The starting design was an antibody Fv modelled against the acyl carrier protein of a Nitrospiraceae bacterium. Nothing was measured experimentally; all structures and binding effects were computational predictions.

Target sequence: MSEEINNVILDVLAKHTQIDREKVNLETRLNSIGVDSLMMVEIIFDLEERFDISIPDPEFVGQQNKQFETVADVVRVVKDLIEQQTAS

Starting design: VH: QVQLQQPGAELVKPGTSMKLSCKASGYDFTISLFHWVKQRPGQGLEWIGMILPEKGVAKYNENFKSKATLTVDKSSSTAYMQFSSLTSEDSAVYYCVRRAIDFGSIGYSMEYWGQGTTLTVSS VL: DIVLTQSPASLAVSLGQRATISCRASESLYWGGVDALHWYQQKPGQPPKLLIFRASNLQSGIPVRFSGSGSRTDFTLTINPVEADDVATYYCHQIMTVPFTFGSGTKLEIK

A model of the two together, with the target as the first chain:
């Protein structure tokens, strides 16, 4: 379950950045693979569709909490929201 | 400096389609999310959906998926909402709302509202 | 969908007194260390105006007599002291989960 989620997230990141999936790991910083604010919103929309979740407004996640610095941050956010939004 | 220009009023007949416009200025159109909000007279606010202009990707309130299509024209910096087959229940004020995409630069919400278009669907 | 229940539906307050408006969410709005709830003021013929973002943060240009508090499911907008210019309808709005719903509104009047 957890490894399946990681694999989907890595696939989405590779799709949008055009970087080989093998070159991306949990410690990878998003800006080091070309993920800017605009691409991050595109990735968020893709993740929302794939996992059937709602990720809070991108403006909300960026400024104060630094929710999306590394790949591990993306994994953590997605896993938290899946657990939170599918428990009902 | 940031402005969203919407037509003030539109009068249309039932069963027609039409497109509401929201022209942005003072801006970077591609680094913003555009939201649409419906308000019927004397009633509350309903979120319709949002669109990301760069690739035209949109998210919708399920209640509006069959009624509205969100699009953008990047060359004119204009967001659009197209209605299918209008009814009297579609009579409302429609707002466009711009929210900046910014993961690290601002200390407050960058949110701008158009003045709204009053749509009247009447035979 | 997350339902936002506002109370009261209408409120009459004397000038100089405190007004308190409640918003209860059907699910927690707490995420990433913040609450995904905004407060808006709307006067007739105008678009909504953002007052408070992320439950408790005062938007630029809004008087300090407006404040927001609460977390997770229970939120409060406080206007203290109430002035004549505050006659409006107030809405809470969540940005946690699509569709991004609004509360039903609270109409504030001066008595």
């Amino acid at each position: 379950m957890s490894e399946e989620i990681n694999n989907v997230i890595l696939d989405v990141l590779a799709k949008h950045t055009q970087i080989d999936r093998e070159k991306v790991n949990l410690e990878t910083r998003l800006n080091s693979i070309g993920v800017d604010s605009l691409m991050m919103v595109e990735i968020i929309f893709d993740l929302e569709e794939r996992f059937d979740i709602s990720i809070p407004d991108p403006e909300f996640v960026g400024q104060q909490n630094k929710q999306f610095e590394t790949v591990a941050d993306v994994v953590r956010v997605v896993k938290d929201l899946i657990e939170q939004q599918t428990a009902s | 400096q940031v402005q969203l220009q919407q037509p003030g009023a539109e009068l249309v007949k039932p069963g027609t389609s039409m497109k509401l416009s929201c022209k942005a200025s003072g801006y970077d159109f591609t680094i913003s999310l555009f939201h649409w909000v419906k308000q019927r007279p004397g009633q509350g606010l309903e979120w319709i959906g949002m669109i990301l202009p760069e690739k035209g990707v949109a998210k919708y309130n399920e209640n509006f998926k069959s009624k509205a299509t969100l699009t953008v024209d990047k060359s004119s910096s204009t967001a659009y909402m197209q209605f299918s087959s209008l009814t009297s229940e579609d009579s409302a004020v429609y707002y466009c709302v711009r929210r900046a995409i910014d993961f690290g630069s601002i200390g407050y919400s960058m949110e701008y509202w158009g003045q709204g278009t009053t749509l009247t669907v009447s035979s | 969908d997350i339902v936002l229940t506002q109370s009261p539906a209408s409120l009459a307050v004397s000038l100089g007194q405190r007004a308190t408006i409640s918003c209860r969410a059907s699910e927690s709005l707490y995420w990433g260390g913040v609450d995904a709830l905004h407060w808006y003021q709307q006067k007739p013929g105008q678009p909504p105006k953002l007052l408070i973002f992320r439950a408790s943060n005062l938007q630029s240009g809004i008087p300090v007599r407006f404040s927001g508090s609460g977390s997770r499911t229970d939120f409060t907008l406080t206007i203290n002291p109430v002035e004549a210019d505050d006659v409006a309808t107030y809405y809470c709005h969540q940005i946690m989960t699509v569709p991004f719903t609004f509360g039903s509104g609270t109409k504030l009047e001066i008595k």

Binder residues carry H: (heavy chain) or L: (light chain), and target residues have no prefix. Numbering is sequential along each chain.

The heavy chain covered a target helix, with H:L33, H:M50 and H:V57 around F45 and H:L52 against L38, V41 and E42. Salt bridges joined H:K59 to E48 and H:R99 to D57. The light chain lay along the loop from S54 to V61, and L:W31 also reached V77 and L81.

## Variant 1: H:E54M + L:N57L

H:E54 in CDR-H2 rested against L38, while L:N57 in CDR-L2 had no stable target contact. Replacing both was predicted to be harmful, so the starting design remained the reference, meaning the best design so far. The variant could not be placed reliably on the target, leaving the cause unknown.

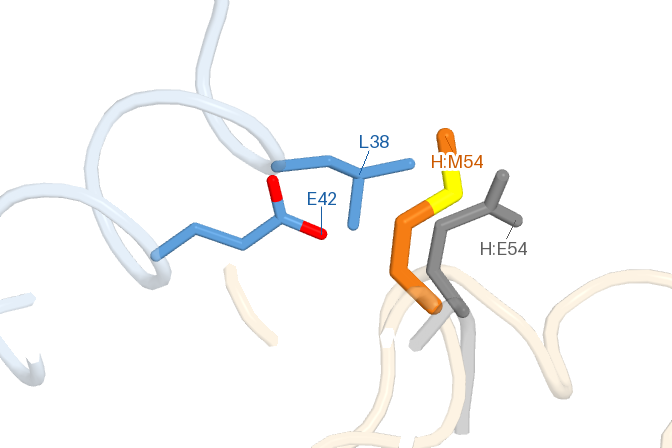
H:E54M is shown with target L38 and E42; in close-ups, the old side chain is gray, the new one orange and target residues blue. Here and below, any dashes link polar atoms that lie close in one sampled model; only those that persist from model to model count as bonds in the text.

## Variant 2: H:L52I + H:R99N

H:L52 touched L38, V41 and E42, and H:R99 in CDR-H3 paired with D57. The replacements were predicted to be harmless but offered no advantage and were not kept. The pose shifted: H:I52 met V41 and F45, H:N99 had no lasting contact, and H:I101 and H:I106 reached L38 and V41, respectively. This new hydrophobic contact may have offset the lost salt bridge.

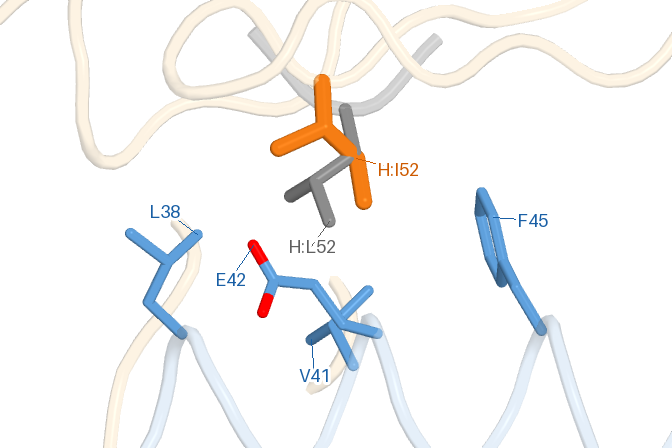
H:L52I is shown with target L38, V41, E42 and F45.

## Variant 3: L:G32Q + L:V98S

Both original residues made backbone hydrogen bonds, L:G32 in CDR-L1 to N65 and Q67, and L:V98 in CDR-L3 to S54. By the score, the variant was about level with the reference, which stood. L:Q32 lay against Q67 without the earlier bonds. L:S98 preserved the bond to S54, probably because a backbone interaction can accommodate different side chains.

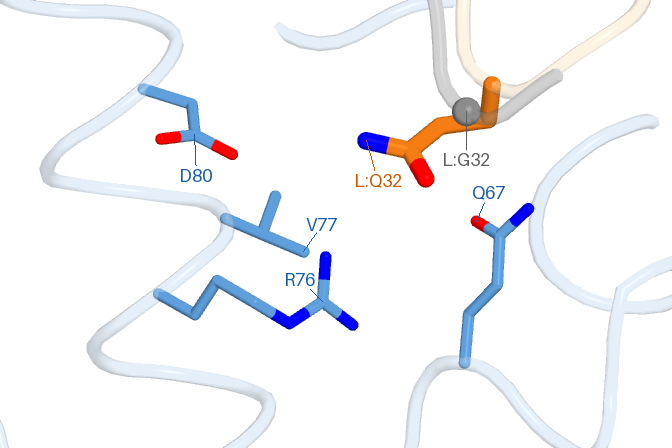
L:G32Q is shown with target Q67, R76, V77 and D80.

## Variant 4: H:R99A + H:S105G

Within CDR-H3, H:R99 formed the D57 salt bridge and H:S105 grazed Q63. This variant was superior by the score and became the reference. H:A99 had no stable contact and H:G105 only brushed S37, but the binder shifted. H:I106 settled on L38 and V41, H:F103 left S37 and M40, and H:D102 approached the like-charged E59. Smaller residues may have let the loop fit the helix better, although neither replacement was tested alone.

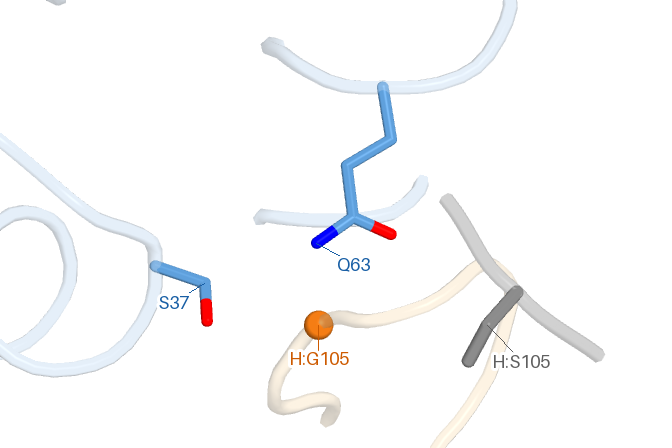
H:S105G is shown with target S37 and Q63, with the old binder laid onto the new pose.

## Variant 5: L:A36Y

L:A36 in CDR-L1 touched F60. Tyrosine here was predicted to be helpful and was carried forward. It lay against P56 and D57, while H:Y108 gained contact with P56 and L:W31 formed a hydrogen bond to D80. Aromatic rings pair well with proline, so fuller coverage of P56 was a likely reason.

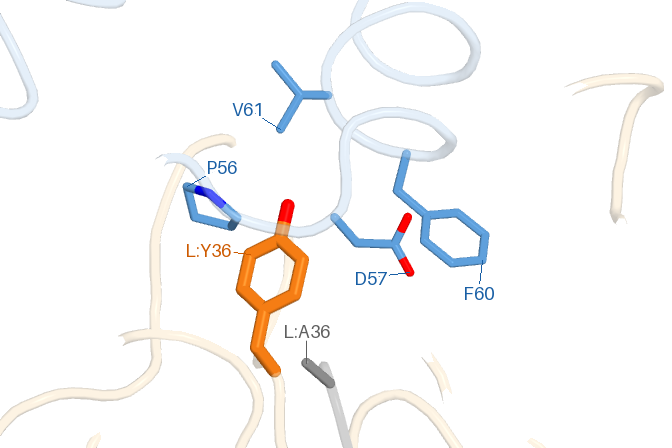
L:A36Y is shown with target P56, D57, F60 and V61.

## Variant 6: H:F103Y + L:V98N

H:F103 in CDR-H3 now only skimmed E59 and Q63, and L:V98 retained its backbone bond to S54. The pair proved superior by the score, and both replacements entered the reference. H:Y103 made marginal contact with Q63, and L:N98 kept the same bond. More polar side chains may have suited these positions, but the contacts did not explain the gain.

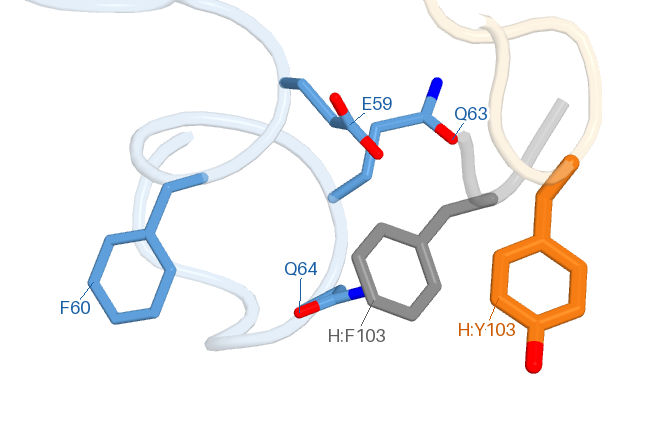
H:F103Y is shown with target E59, F60, Q63 and Q64.

## Variant 7: H:G107D

H:G107 in CDR-H3 lightly touched D57 and E59. Aspartate was predicted to be harmful and was dropped. It found no stable partner, H:Y108 lost its backbone hydrogen bond to D57, and H:I106 left L38. Repulsion from the acidic target loop, or the loss of glycine's flexibility, probably disturbed these neighbours.

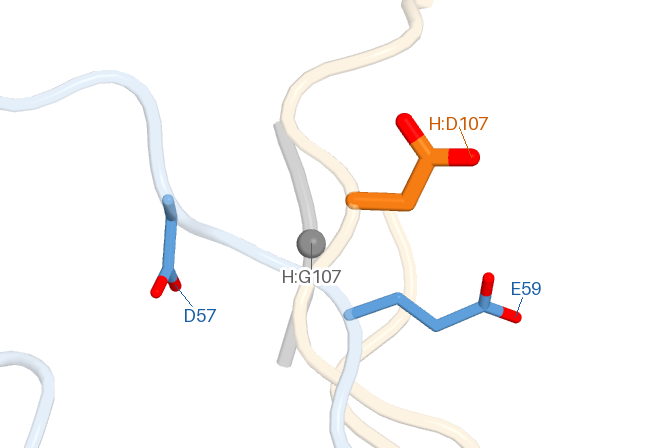
H:G107D is shown with target D57 and E59.

## Variant 8: H:V57R

H:V57 in CDR-H2 sat against F45. The replacement was predicted to be harmless, without enough benefit to change the reference. Arginine stayed on F45 and formed salt bridges with E42, D46 and E49, but H:K55 lost its bridge to E42. That exchange, and the cost of stripping water from charged groups, may have cancelled any gain.

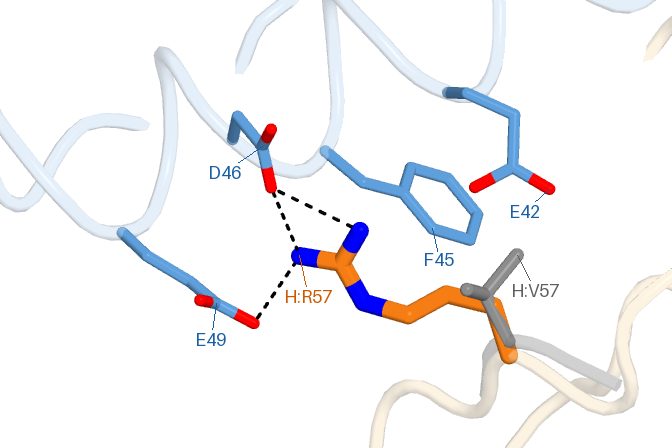
H:V57R is shown with target E42, F45, D46 and E49.

## Variant 9: H:V57A + H:G107V + H:Y108R + L:Y36W

H:V57 touched F45, H:G107 grazed D57 and E59, and L:Y36 met P56. H:Y108 in CDR-H3 covered P56, D57 and P58, with a backbone bond to D57. The combination was inferior by the score and was discarded. H:A57 still reached F45, H:V107 made a backbone bond to D57, and L:W36 contacted P56, D57 and V61. H:R108 only brushed F60, and H:I106 left L38. Losing the H:Y108 ring was a plausible cause, though the effects could not be separated.

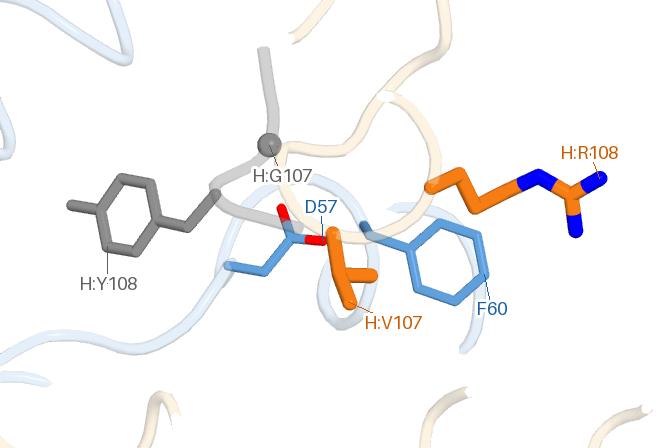
H:Y108R + H:G107V is shown with target D57 and F60, with the old binder laid onto the new pose.

## Variant 10: H:L33I + L:N98T

H:L33 in CDR-H1 had only slight contact with V41 and F45, and L:N98 made the backbone bond to S54. Together the replacements were predicted to be harmful, and neither was retained. Yet H:I33 rested on V41, and L:T98 added a hydrogen bond to S54 while keeping the backbone bond. These apparently favorable contacts left the decline unexplained.

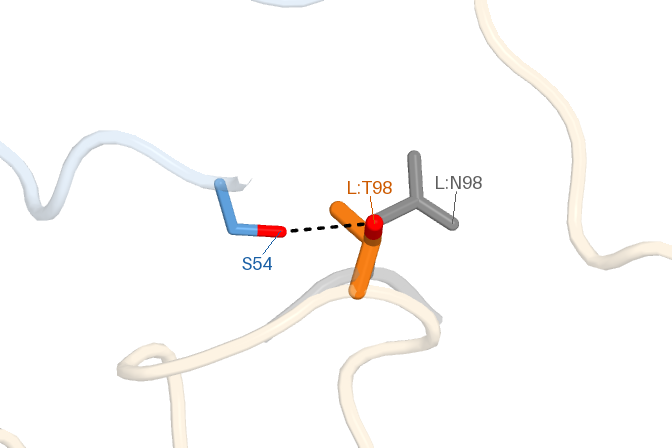
L:N98T is shown with target S54.

## Variant 11: H:E54S + H:V57L

In CDR-H2, H:E54 contacted L38 and H:V57 contacted F45. The score was essentially unchanged, and the reference stood. H:S54 stayed on L38 and hydrogen-bonded to E42, while H:L57 spanned E42 and F45. Both positions appeared tolerant here, perhaps because their original contacts survived.

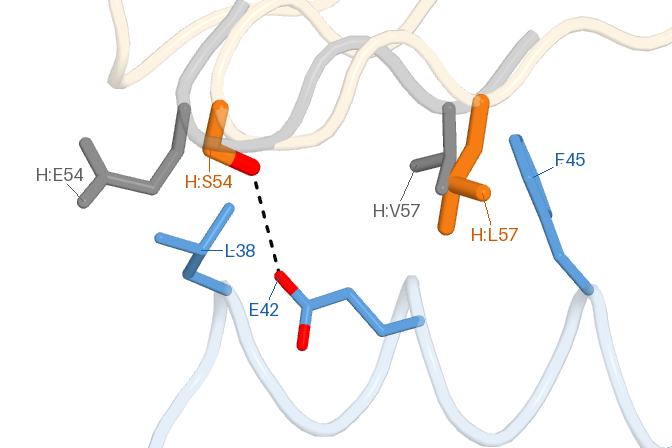
H:V57L + H:E54S is shown with target L38, E42 and F45.

## Variant 12: H:L52T + H:I106R

H:L52 in CDR-H2 and H:I106 in CDR-H3 both covered L38 and V41, and H:I106 also met S37. By the score, this variant was inferior and was set aside. H:T52 moved to E42 and F45, and H:R106 scarcely reached D57. Other binder residues picked up L38 and V41, but probably compensated poorly for the aliphatic side chains removed from this hydrophobic patch.

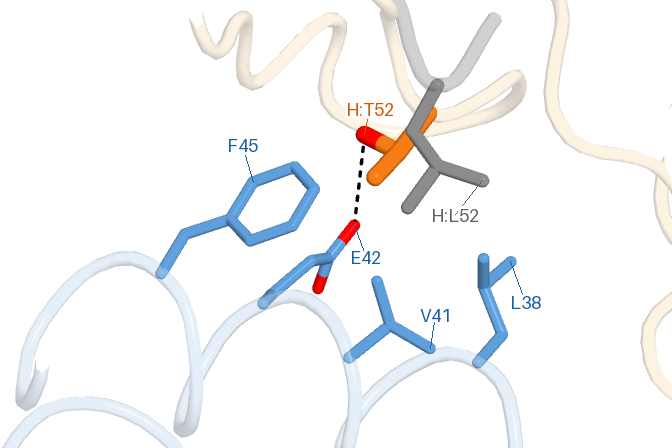
H:L52T is shown with target L38, V41, E42 and F45.

## Variant 13: H:I31V + H:G104Y

H:I31 in CDR-H1 had no persistent contact, and H:G104 in CDR-H3 made a backbone hydrogen bond to S37. Predicted to be harmless but no improvement, the pair was not adopted. H:V31 grazed L38, and H:Y104 exchanged the S37 bond for contact with G62 and Q63, possibly an even trade.

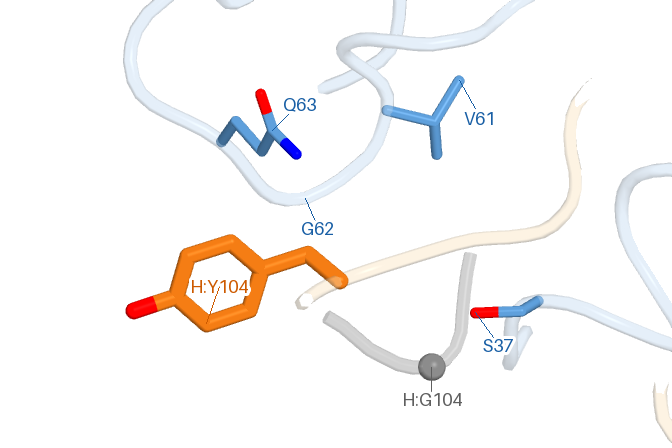
H:G104Y is shown with target S37, V61, G62 and Q63.

## Variant 14: L:W31L + L:M96E

L:W31 in CDR-L1 lay against P56, V61, V77 and L81 and hydrogen-bonded to D80, while L:M96 in CDR-L3 touched P56. The variant was far inferior by the score and was rejected. No reliable pose emerged. Removing a broad ring and putting a negative charge beside a hydrophobic patch on an acidic target could both have contributed.

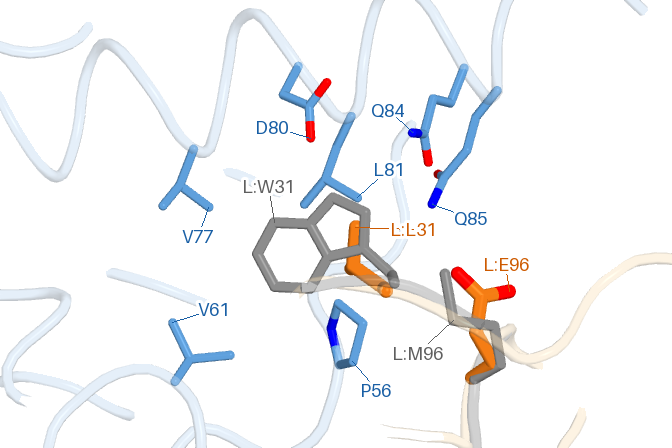
L:W31L + L:M96E is shown with target P56, V61, V77, D80, L81, Q84 and Q85, with the variant laid onto the earlier design's pose.

## Variant 15: H:A58T + L:W31F + L:I95T + L:T97K

H:A58 in CDR-H2 grazed F45, and L:W31 held its hydrophobic patch and D80 bond. In CDR-L3, L:I95 skimmed P56 and D57, and L:T97 touched S54. The set was predicted to be helpful and became the reference. L:F31 contacted P56, V77, D80 and L81 without the hydrogen bond, and the other replaced positions kept their contacts. L:Y36 gained a hydrogen bond to the D57 backbone, L:V34 met E59, and H:L33 met F45. A smaller ring apparently sufficed at L:31, but no single replacement could be credited.

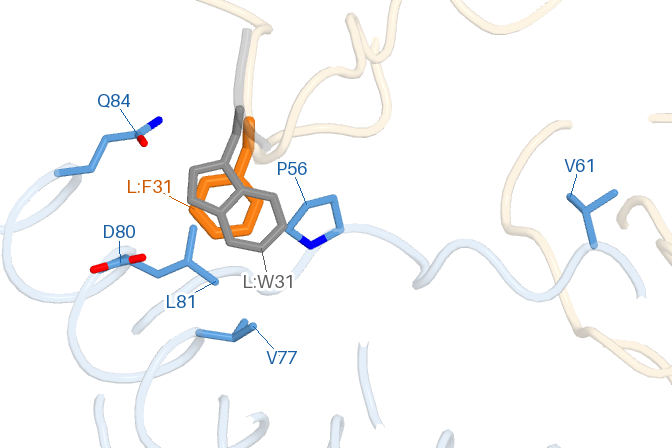
L:W31F is shown with target P56, V61, V77, D80, L81 and Q84.

## Final design

Variant 15 was the best design overall, far superior to the start by the score, with a confidently predicted interface. It carried H:A58T + H:R99A + H:F103Y + H:S105G + L:W31F + L:A36Y + L:I95T + L:T97K + L:V98N.

Final sequence: VH: QVQLQQPGAELVKPGTSMKLSCKASGYDFTISLFHWVKQRPGQGLEWIGMILPEKGVTKYNENFKSKATLTVDKSSSTAYMQFSSLTSEDSAVYYCVRAAIDYGGIGYSMEYWGQGTTLTVSS VL: DIVLTQSPASLAVSLGQRATISCRASESLYFGGVDYLHWYQQKPGQPPKLLIFRASNLQSGIPVRFSGSGSRTDFTLTINPVEADDVATYYCHQTMKNPFTFGSGTKLEIK

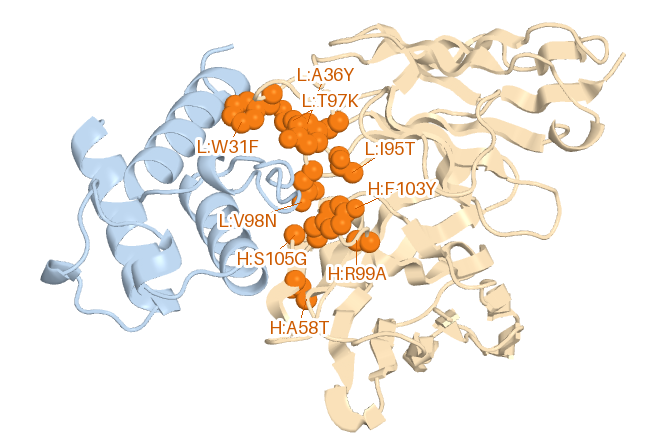
The final complex is shown with the target in pale blue, the binder in pale orange and side chains that differ from the start as orange spheres.

## What the predictions favored

The predictions favored hydrophobic coverage of two target surfaces. On the helix, aliphatic H:L52 and H:I106 covered L38 and V41, while H:L33, H:M50 and H:V57 surrounded F45. Around P56, the preferred side chains were largely aromatic: L:Y36, H:Y108 and L:F31, supported by L:M96, with L:F31 extending to V77 and L81. Only L:A36Y was shown to improve the prediction on its own.

Polar contacts bordered these surfaces. H:K55, H:K59 and L:R54 paired with E42, E48 and D57, respectively, and backbone hydrogen bonds linked H:G104 to S37, H:Y108 to D57 and L:N98 to S54. Small residues at H:99 and H:105 were favored together, as was keeping glycine at H:107.

The predictions argued against aspartate at H:107, near D57 and E59. Combined replacements also suggested avoiding polar or charged residues at H:52, H:106 and L:96, and preserving the rings at L:31 and H:108. Extra salt bridges or hydrogen bonds did not by themselves ensure better predicted binding; the favored designs kept both hydrophobic surfaces covered.